The target was a serine hydrolase family protein.

Target sequence: MAKTLIVPGLFGSGEGHWQRHWLADHLGAAIVEQEDWNRPTLARWRAALEAEIARHETVDLVAHSLGSVLVAALADRALAKRVRSALLVAPCDLDETERLHPGAIDFGVMPNLVLPFPSLIVGSLNDPYMPFDRLKPLSGTWGSGLVDLGHAGHINVASGFGRWAHGYDLLKVLNGMGRLKPQAPATRKNPGSLSVVDTDTRQTLPQLPSSRPEGVKSSSPR

Starting nanobody, numbered sequentially along its chain: QVQLVESGGGLVQAGGSLRLSCAASGITLSDSISAWYRQDPGKQRALVARITNYGSTLYDDSVKGRFTISRDNAKNTVHLQMNSLKPEDTAVYYCNALSLEYAKNYWGQGTQVTVSS

Structure prediction before any mutation:
């Protein structure tokens, strides 16, 4: 059985957030802990996500906001092959997030690779963190399905998404999506050297950080 | 009742072209994720091409550049244009629609494509 991992965004997911309710509803689900919910960097957050993925043969990812962007940043990582599926709720635009929270995040540029696992984006027509005009092309870039919930804000507690029981139907949609065969690696054939892309299937057991500090407390406004 | 009906399969010589069509009733393909799968003799069904409800497409490496998936929302049909066909493309091809409304997969009956050398 695949392990369900909950992947919160900037400031974490506090009490009342649908991710906390879903964590309680899914037997054996776990939250991916981050050392600092308030000062995310791609390097630290991806290392923590990868360390958690490495503990399981197969995972399903349920992400929100910056957590959805973090999951997309797995596209070229060896451990992406352990991801069975990803629900990507309200991914944030990194430029809009920087504008709204100056200096809070260090995530570089939006991930721009096709995801090697089935994924479904759940978006909102009036998300202050992501203009829908930017979300639509992003779904094509990632190779994700896209469902909008109308005017649902950032799909958080503040926009009325506490328990969000109807969101479970979107997991059914995601579970119905097919997976492409693993692609042959694009290789530059130099004897004696391998690219990271070239070694993905043979190097599926990376040595991730063996331990990390427990993450800081989640905060509710996200 | 939901129905997907494929057409356009058949026998063709290598290098030739075929256009598969899939007509849907009981669901709206513009509100679905549609796909074509193939089943090679003795193997499991494999995804060939997918088109999302917003029109983004995804292809298996073996067909990229040769096959094109498209959807006609007015006719409620999805198509697979298959060019530069090879004997390795010989398979039963299935239309698939994942309805966002019903959260359920629907399948056609399959259409045989045979590419002779």

All structures and binding effects described here come from computation rather than measurement.

## Step 1: R50Y, L58F and L100I

With R50Y, L58F and L100I, computed binding went down sharply. In the starting binder, Arg50 of CDR2 had hydrogen-bonded to the backbone of target Gly143. Binder Leu58 had rested on target Leu180, and Leu100 of CDR3 on target Val147 and Val173. The variant could not be placed reliably, so the loss of arginine's hydrogen-bonding group was only one possible cause. The starting design remained the current lead.

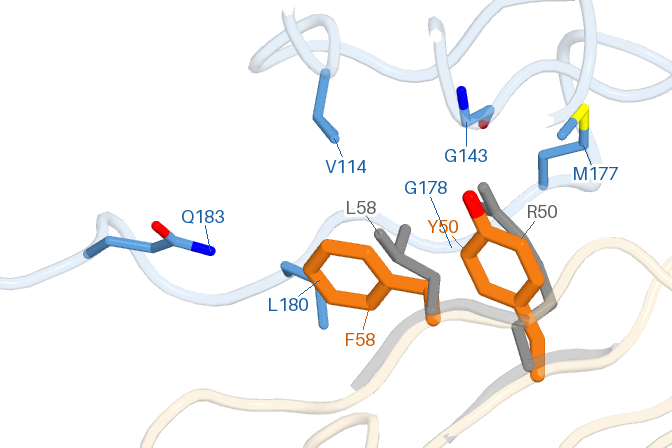
R50Y and L58F near target Gly143, Met177 and Leu180, with old side chains in gray, new ones in orange and target residues in blue. The close-ups each come from a single predicted structure, whose polar contacts are dashed; the discussion ignores those that don't recur across predictions.

## Step 2: S56N and L98F

The variant carrying S56N and L98F was predicted to bind far worse and was dropped. Binder Ser56 had only grazed target Ser139 and Gly140, whereas Leu98 of CDR3 had nestled against target Val173, Gly176 and Met177. A rigid phenyl ring may have fitted this nonpolar patch less well, although no dependable pose emerged to show it.

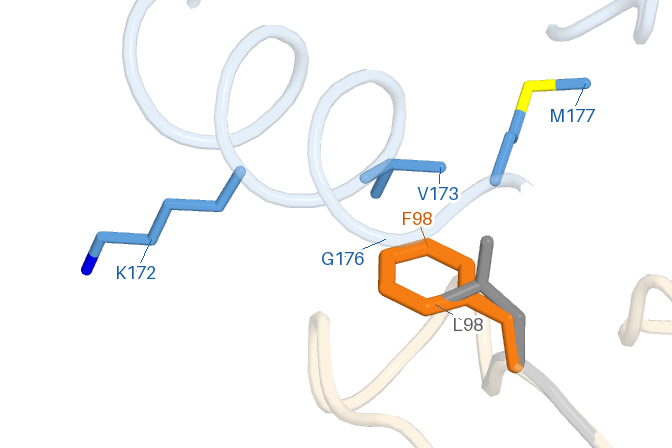
L98F beside target Val173, Gly176 and Met177.

## Step 3: T28D, S56A, S99D and N105I

Together, T28D, S56A, S99D and N105I made the modelled interaction stronger, and all four entered the current lead. Binder Ala56 settled against target Gly140, plausibly because a methyl group suited the exposed backbone of a glycine. Binder Ile105 gave up asparagine's hydrogen bond to the backbone of target Gly176 for light contact with Lys172, Val173 and Gly176. Binder Asp99 brushed target Val173, while Asp28 in CDR1 found no lasting partner.

The pose also moved. Binder Thr52 gained target Ser144 and binder Ala103 gained target Asp169, whereas binder Tyr54 lost target Phe132 and Asp148, and binder Leu100 lost target Val173. No single edit could be credited.

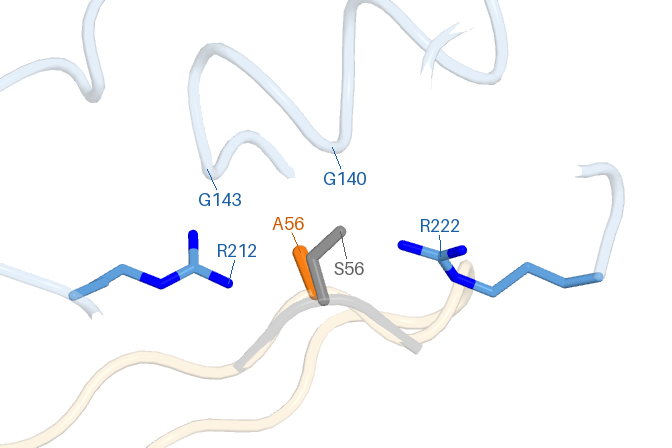
S56A beside target Gly140 and Gly143.

## Step 4: R50F, L58F, Y59F and L100Q

Computed binding went far down with R50F, L58F, Y59F and L100Q, and none was kept. In the current lead, binder Arg50 lay along target Met177 and hydrogen-bonded to the backbone of Gly178, a bond that a phenylalanine side chain cannot make. Glutamine at binder position 100 also put a polar amide where leucine had met target Val147. Either change could have mattered, but the variant's placement was uncertain.

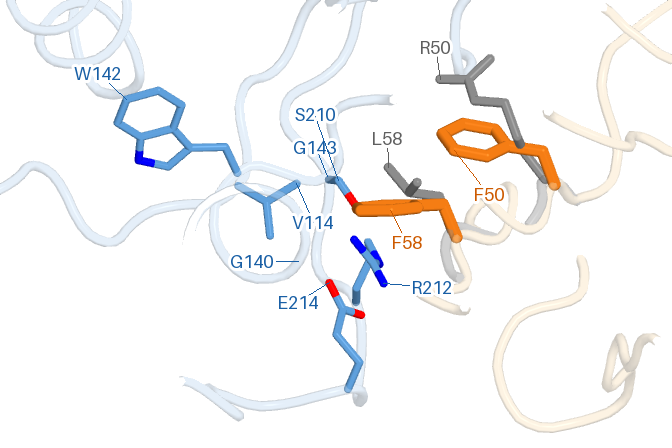
L58F and R50F with target Val114, Gly140, Trp142 and Gly143.

## Step 5: N53I, L58S and L98I

After N53I, L58S and L98I, the modelled interaction got much weaker, leaving the current lead unchanged. Binder Asn53 had hydrogen-bonded to the backbone of Leu146 on a target strand, and isoleucine offered no polar side chain for that role. L98I moved a branch closer to the binder's backbone opposite target Val173, Gly176 and Met177, while L58S shortened a lightly engaged side chain. Without a trustworthy pose, the consequences of each remained unclear.

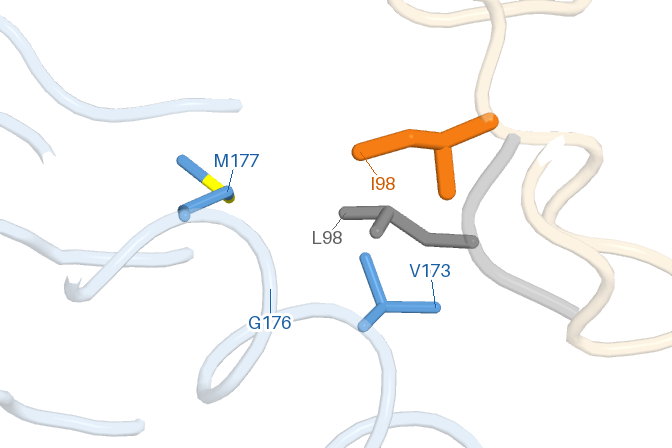
L98I opposite target Val173, Gly176 and Met177.

## Step 6: E101K and Y102L

With the CDR3 edits E101K and Y102L, the nanobody was predicted to bind better, and it became the current lead. Binder Lys101 skimmed target His166 just as glutamate had, and neither residue at binder position 102 held a stable contact. The pose shifted, but the contacts did not explain the gain.

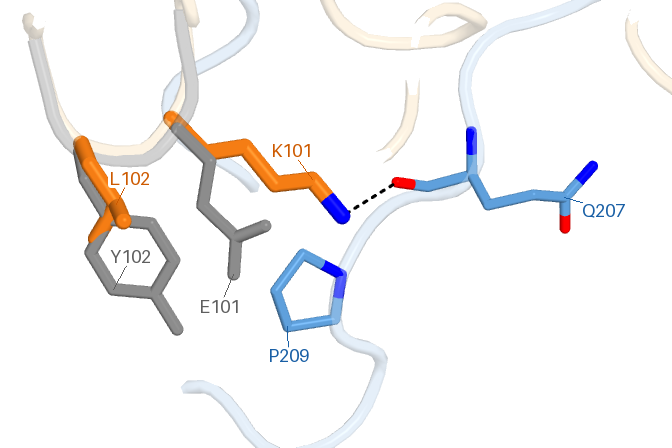
E101K and Y102L with target Gln207 and Pro209.

## Step 7: A56S and K101R

A56S and K101R sent computed binding steeply down and were discarded. Binder Ser56 returned to glancing contact with target Ser139 and Gly140, and binder Thr52 came away from target Ser144 as the pose moved. Binder Arg101 only brushed target His166 and Leu208. This mirrored step 3 and suggested that alanine sat better than serine against target Gly140, although neither step isolated that edit.

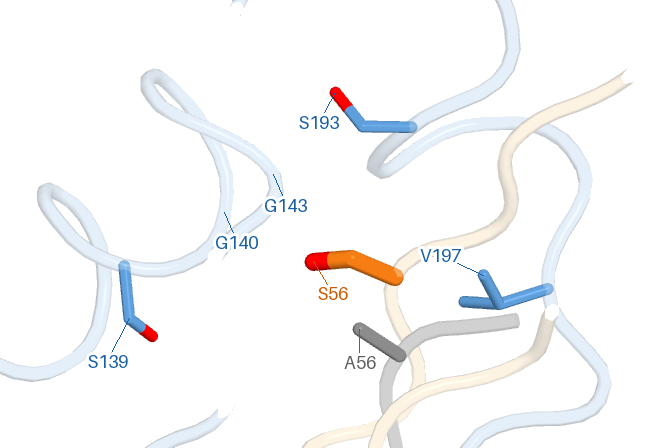
A56S beside target Ser139, Gly140 and Gly143.

## Step 8: D31G, Y59D and L98Y

The combination of D31G, Y59D and L98Y was predicted to bind much worse and was not retained. Binder Tyr98 kept leucine's partners and even added a hydrogen bond to the backbone of target Gly176. In the altered pose, however, binder Ile33, Leu47 and Arg50 lost their packing against target Gly145, Gly178 and Met177, respectively. Contacts at binder positions 31 and 59 stayed absent or faint. The larger ring may have won its bond at the expense of the surrounding fit.

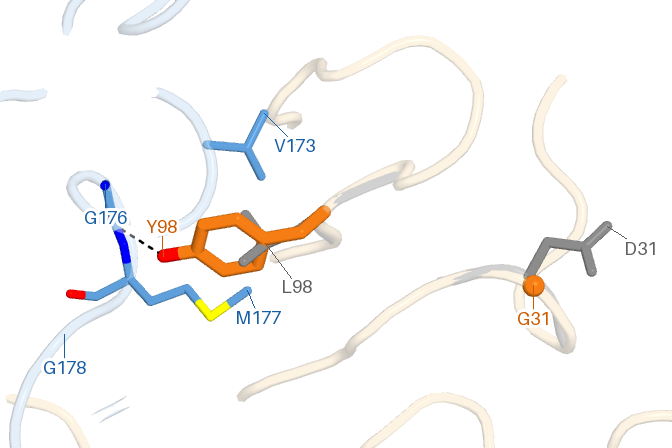
L98Y and D31G with target Val173, Gly176, Met177 and Gly178.

## Step 9: D31S, I33W and Y54L

The modelled interaction became far weaker with D31S, I33W and Y54L, so the current lead stood. Ile33 of CDR1 had spanned target Gly145 and Met177, where tryptophan may have been too bulky. Y54L also removed the ring that had leaned on target Lys136 and Leu146, while binder Asp31 had lacked a regular partner. No reliable pose was available to separate these effects.

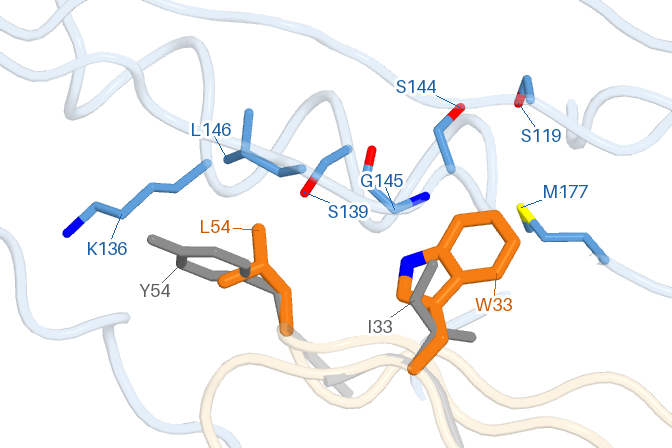
I33W and Y54L near target Lys136, Gly145, Leu146 and Met177.

## Step 10: R50E and I105Y

When R50E was paired with I105Y, computed binding went down heavily, and both were rejected. Glutamate reversed the charge at binder position 50 and could not replace arginine as a hydrogen-bond donor to the backbone of target Gly178. Tyrosine added bulk where binder Ile105 had just reached target Lys172 and Gly176. The missing donor would agree with steps 1 and 4, but the complex was again too uncertain to interpret.

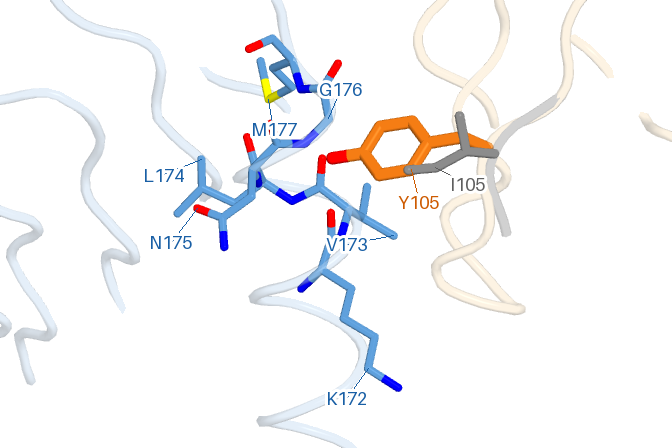
I105Y near target Lys172, Val173 and Gly176.

## Step 11: G55L, T57R, Y59K and L98Y

A variant bearing G55L, T57R, Y59K and L98Y was predicted to bind far worse and was set aside. The three CDR2 edits introduced bulk or positive charge at positions with little or no target contact. L98Y again enlarged the residue facing target Val173, Gly176 and Met177. Crowding there was plausible, although the variant had no well-defined placement.

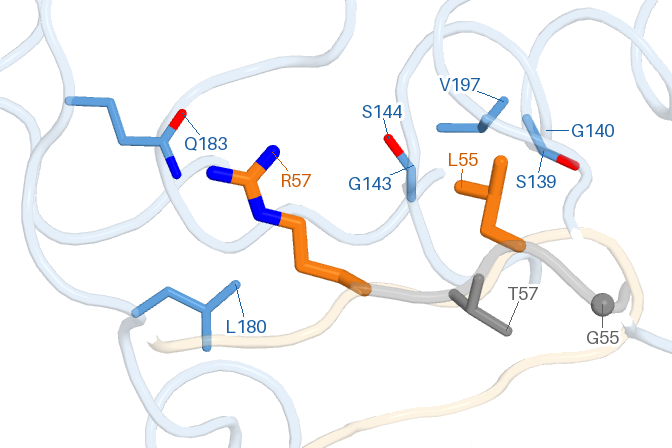
T57R and G55L near target Ser139, Gly140, Gly143 and Ser144.

## Step 12: A56V and A103Y

A56V and A103Y left the modelled interaction much weaker, and neither was carried forward. Binder Tyr103 reached beyond alanine's partner, Asp169, to His166, Leu170 and Val173 on the target helix, and binder Val56 still met target Gly140. Yet the pose moved, separating binder Ile33 from target Gly145 and binder Thr52 from target Ser144 and Gly145. One or both larger side chains may have levered the nanobody away from the target strand.

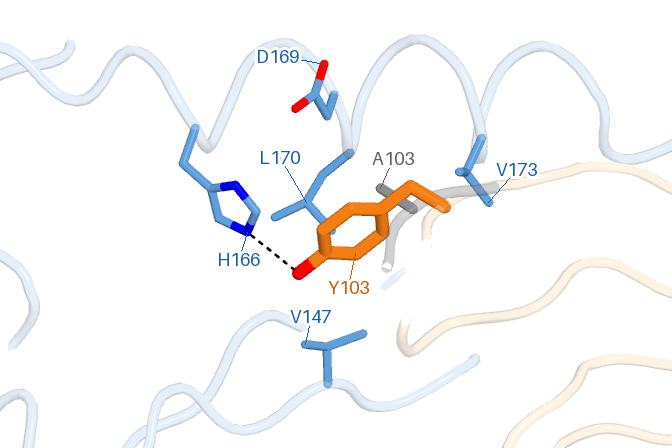
A103Y beside target His166, Asp169, Leu170 and Val173.

## Step 13: D28T, L58S and I105L

Following D28T, L58S and I105L, computed binding went down by a wide margin, and the current lead was kept. Binder Leu58 had been seated on target Leu180, which serine scarcely reached, and neither Leu105 nor Thr28 of the binder held a persistent contact. Framework residues Tyr37 and Leu47 also lost their packing against target Gly178. New contacts from binder Asp60 to the backbone of target Lys181, and from binder Leu100 to target Leu120, apparently did not compensate.

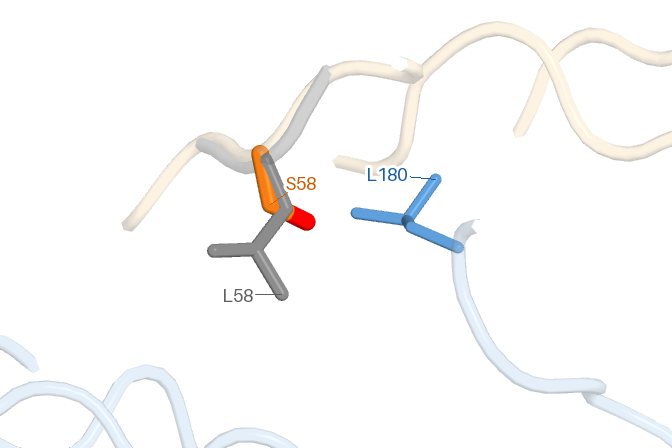
L58S beside target Leu180.

## Step 14: Y54R, G55H and L58F

With Y54R, G55H and L58F, computed binding went up, and all three joined the current lead. Binder Phe58 lay against target Val114 and Gly143 instead of Leu180, perhaps because a broad ring covered that surface well. Binder Arg54 preserved tyrosine's contacts with target Lys136 and Leu146, presumably through its aliphatic stem, while binder His55 had no consistent partner. As the pose adjusted, binder Ala56 gained target Gly143 and binder Thr52 lost target Gly145.

L58F made the clearest change in contacts but was never tested alone. Its presence in steps 1 and 4, both of which removed Arg50, showed that it did not guarantee a gain.

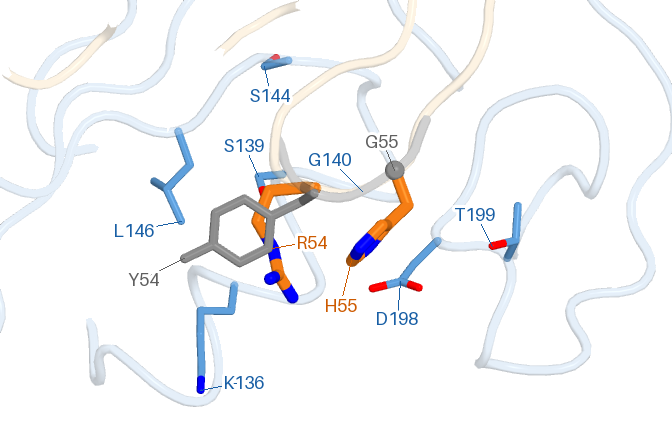
Y54R and G55H near target Lys136, Ser139 and Leu146.

## Step 15: N53F, R54Y, T57Y and A103N

The edits N53F, R54Y, T57Y and A103N gave a design predicted to bind much worse, which was abandoned. As in step 5, replacing binder Asn53 removed an amide suited to bonding with the backbone of target Leu146. The added rings may also have crowded CDR2, and asparagine enlarged the residue facing target Asp169. These remained inferences, since no credible pose was obtained.

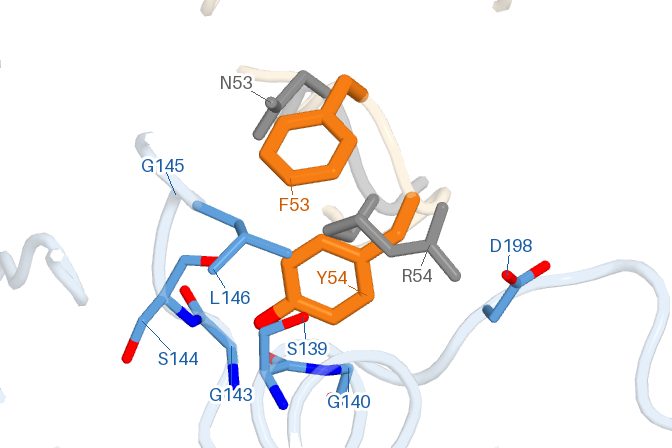
R54Y and N53F near target Ser144, Gly145 and Leu146.

## Step 16: R54T, A56S and F58S

The modelled interaction got weaker with R54T, A56S and F58S, and the current lead stayed in place. Binder Thr54 hydrogen-bonded to target Ser139, and binder Ser56 to the backbone of target Gly140. However, Thr54 no longer reached target Lys136, and binder Ser58 exchanged target Val114 and Gly143 for a faint touch on Leu180. Binder Ile33 and Tyr37 also lost packing, although Thr52 regained target Gly145. The added hydrogen bonds seemed insufficient to repay the lost packing.

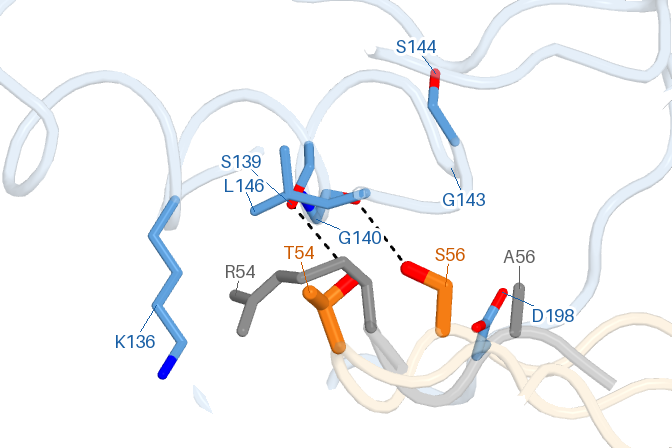
R54T and A56S beside target Lys136, Ser139, Gly140 and Leu146.

## Step 17: F58A and Y59T

F58A and Y59T drove computed binding far down and were not adopted. Binder Ala58 lost the ring's contacts with target Val114 and Gly143 and only grazed Leu180, as binder residue 59 did both before and after. Binder Thr52 recovered target Gly145 in the shifted pose. Removal of the phenyl ring was the likelier cause, though Y59T could have contributed.

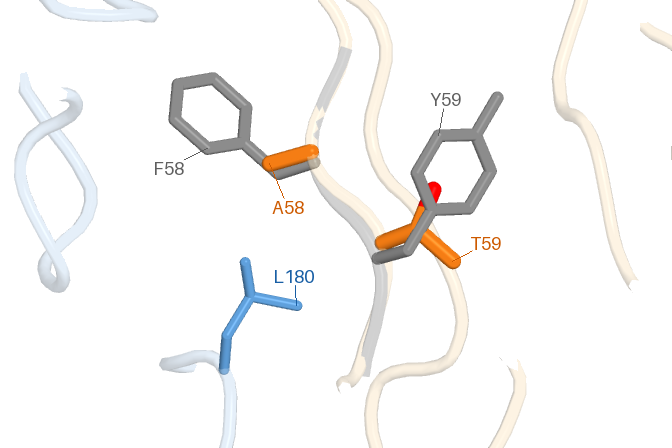
F58A and Y59T beside target Leu180.

## The resulting design

The best design was that of step 14, predicted to bind far better than the start and modelled with a confident interface. It carried T28D, Y54R, G55H, S56A, L58F, S99D, E101K, Y102L and N105I.

Final sequence: QVQLVESGGGLVQAGGSLRLSCAASGIDLSDSISAWYRQDPGKQRALVARITNRHATFYDDSVKGRFTISRDNAKNTVHLQMNSLKPEDTAVYYCNALDLKLAKIYWGQGTQVTVSS

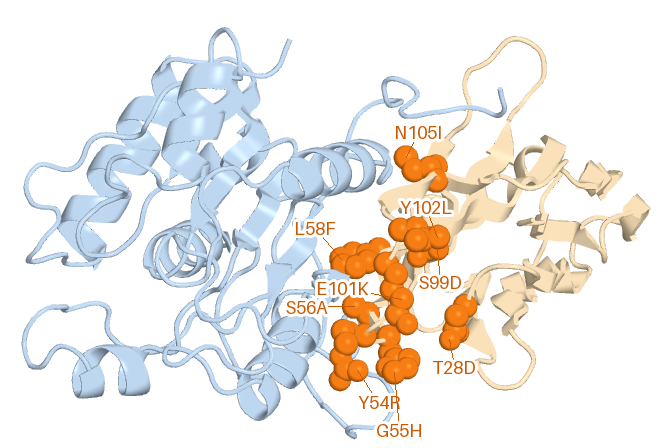
The whole final complex, with the target in pale blue, the binder in pale orange and side chains that differ from the start as orange spheres.

Because edits always came in groups, the preferences at individual positions were inferred. The predictions favored hydrogen bonds to the target's backbone, from binder Arg50 and Tyr37 to Gly178 and from binder Asn53 to Leu146. Around these they favored medium-sized aliphatic side chains: binder Ile33 against target Gly145 and Met177, Leu47 against target Gly178 and Leu180, Leu98 and Ile105 around target Val173, and Leu100 against target Val147. Binder position 58 did best with a large nonpolar ring over target Val114 and Gly143, and position 54 with a side chain long enough to reach target Lys136 and Leu146. Alanine suited binder positions 56 and 103, facing target Gly143 and Asp169.

The predictions disfavored replacing binder Arg50 or Asn53, shrinking residue 58, and placing aromatic bulk at positions 33, 98 or 103. They favored preserving the fit across the whole site over adding a local contact or hydrogen bond at the cost of packing elsewhere.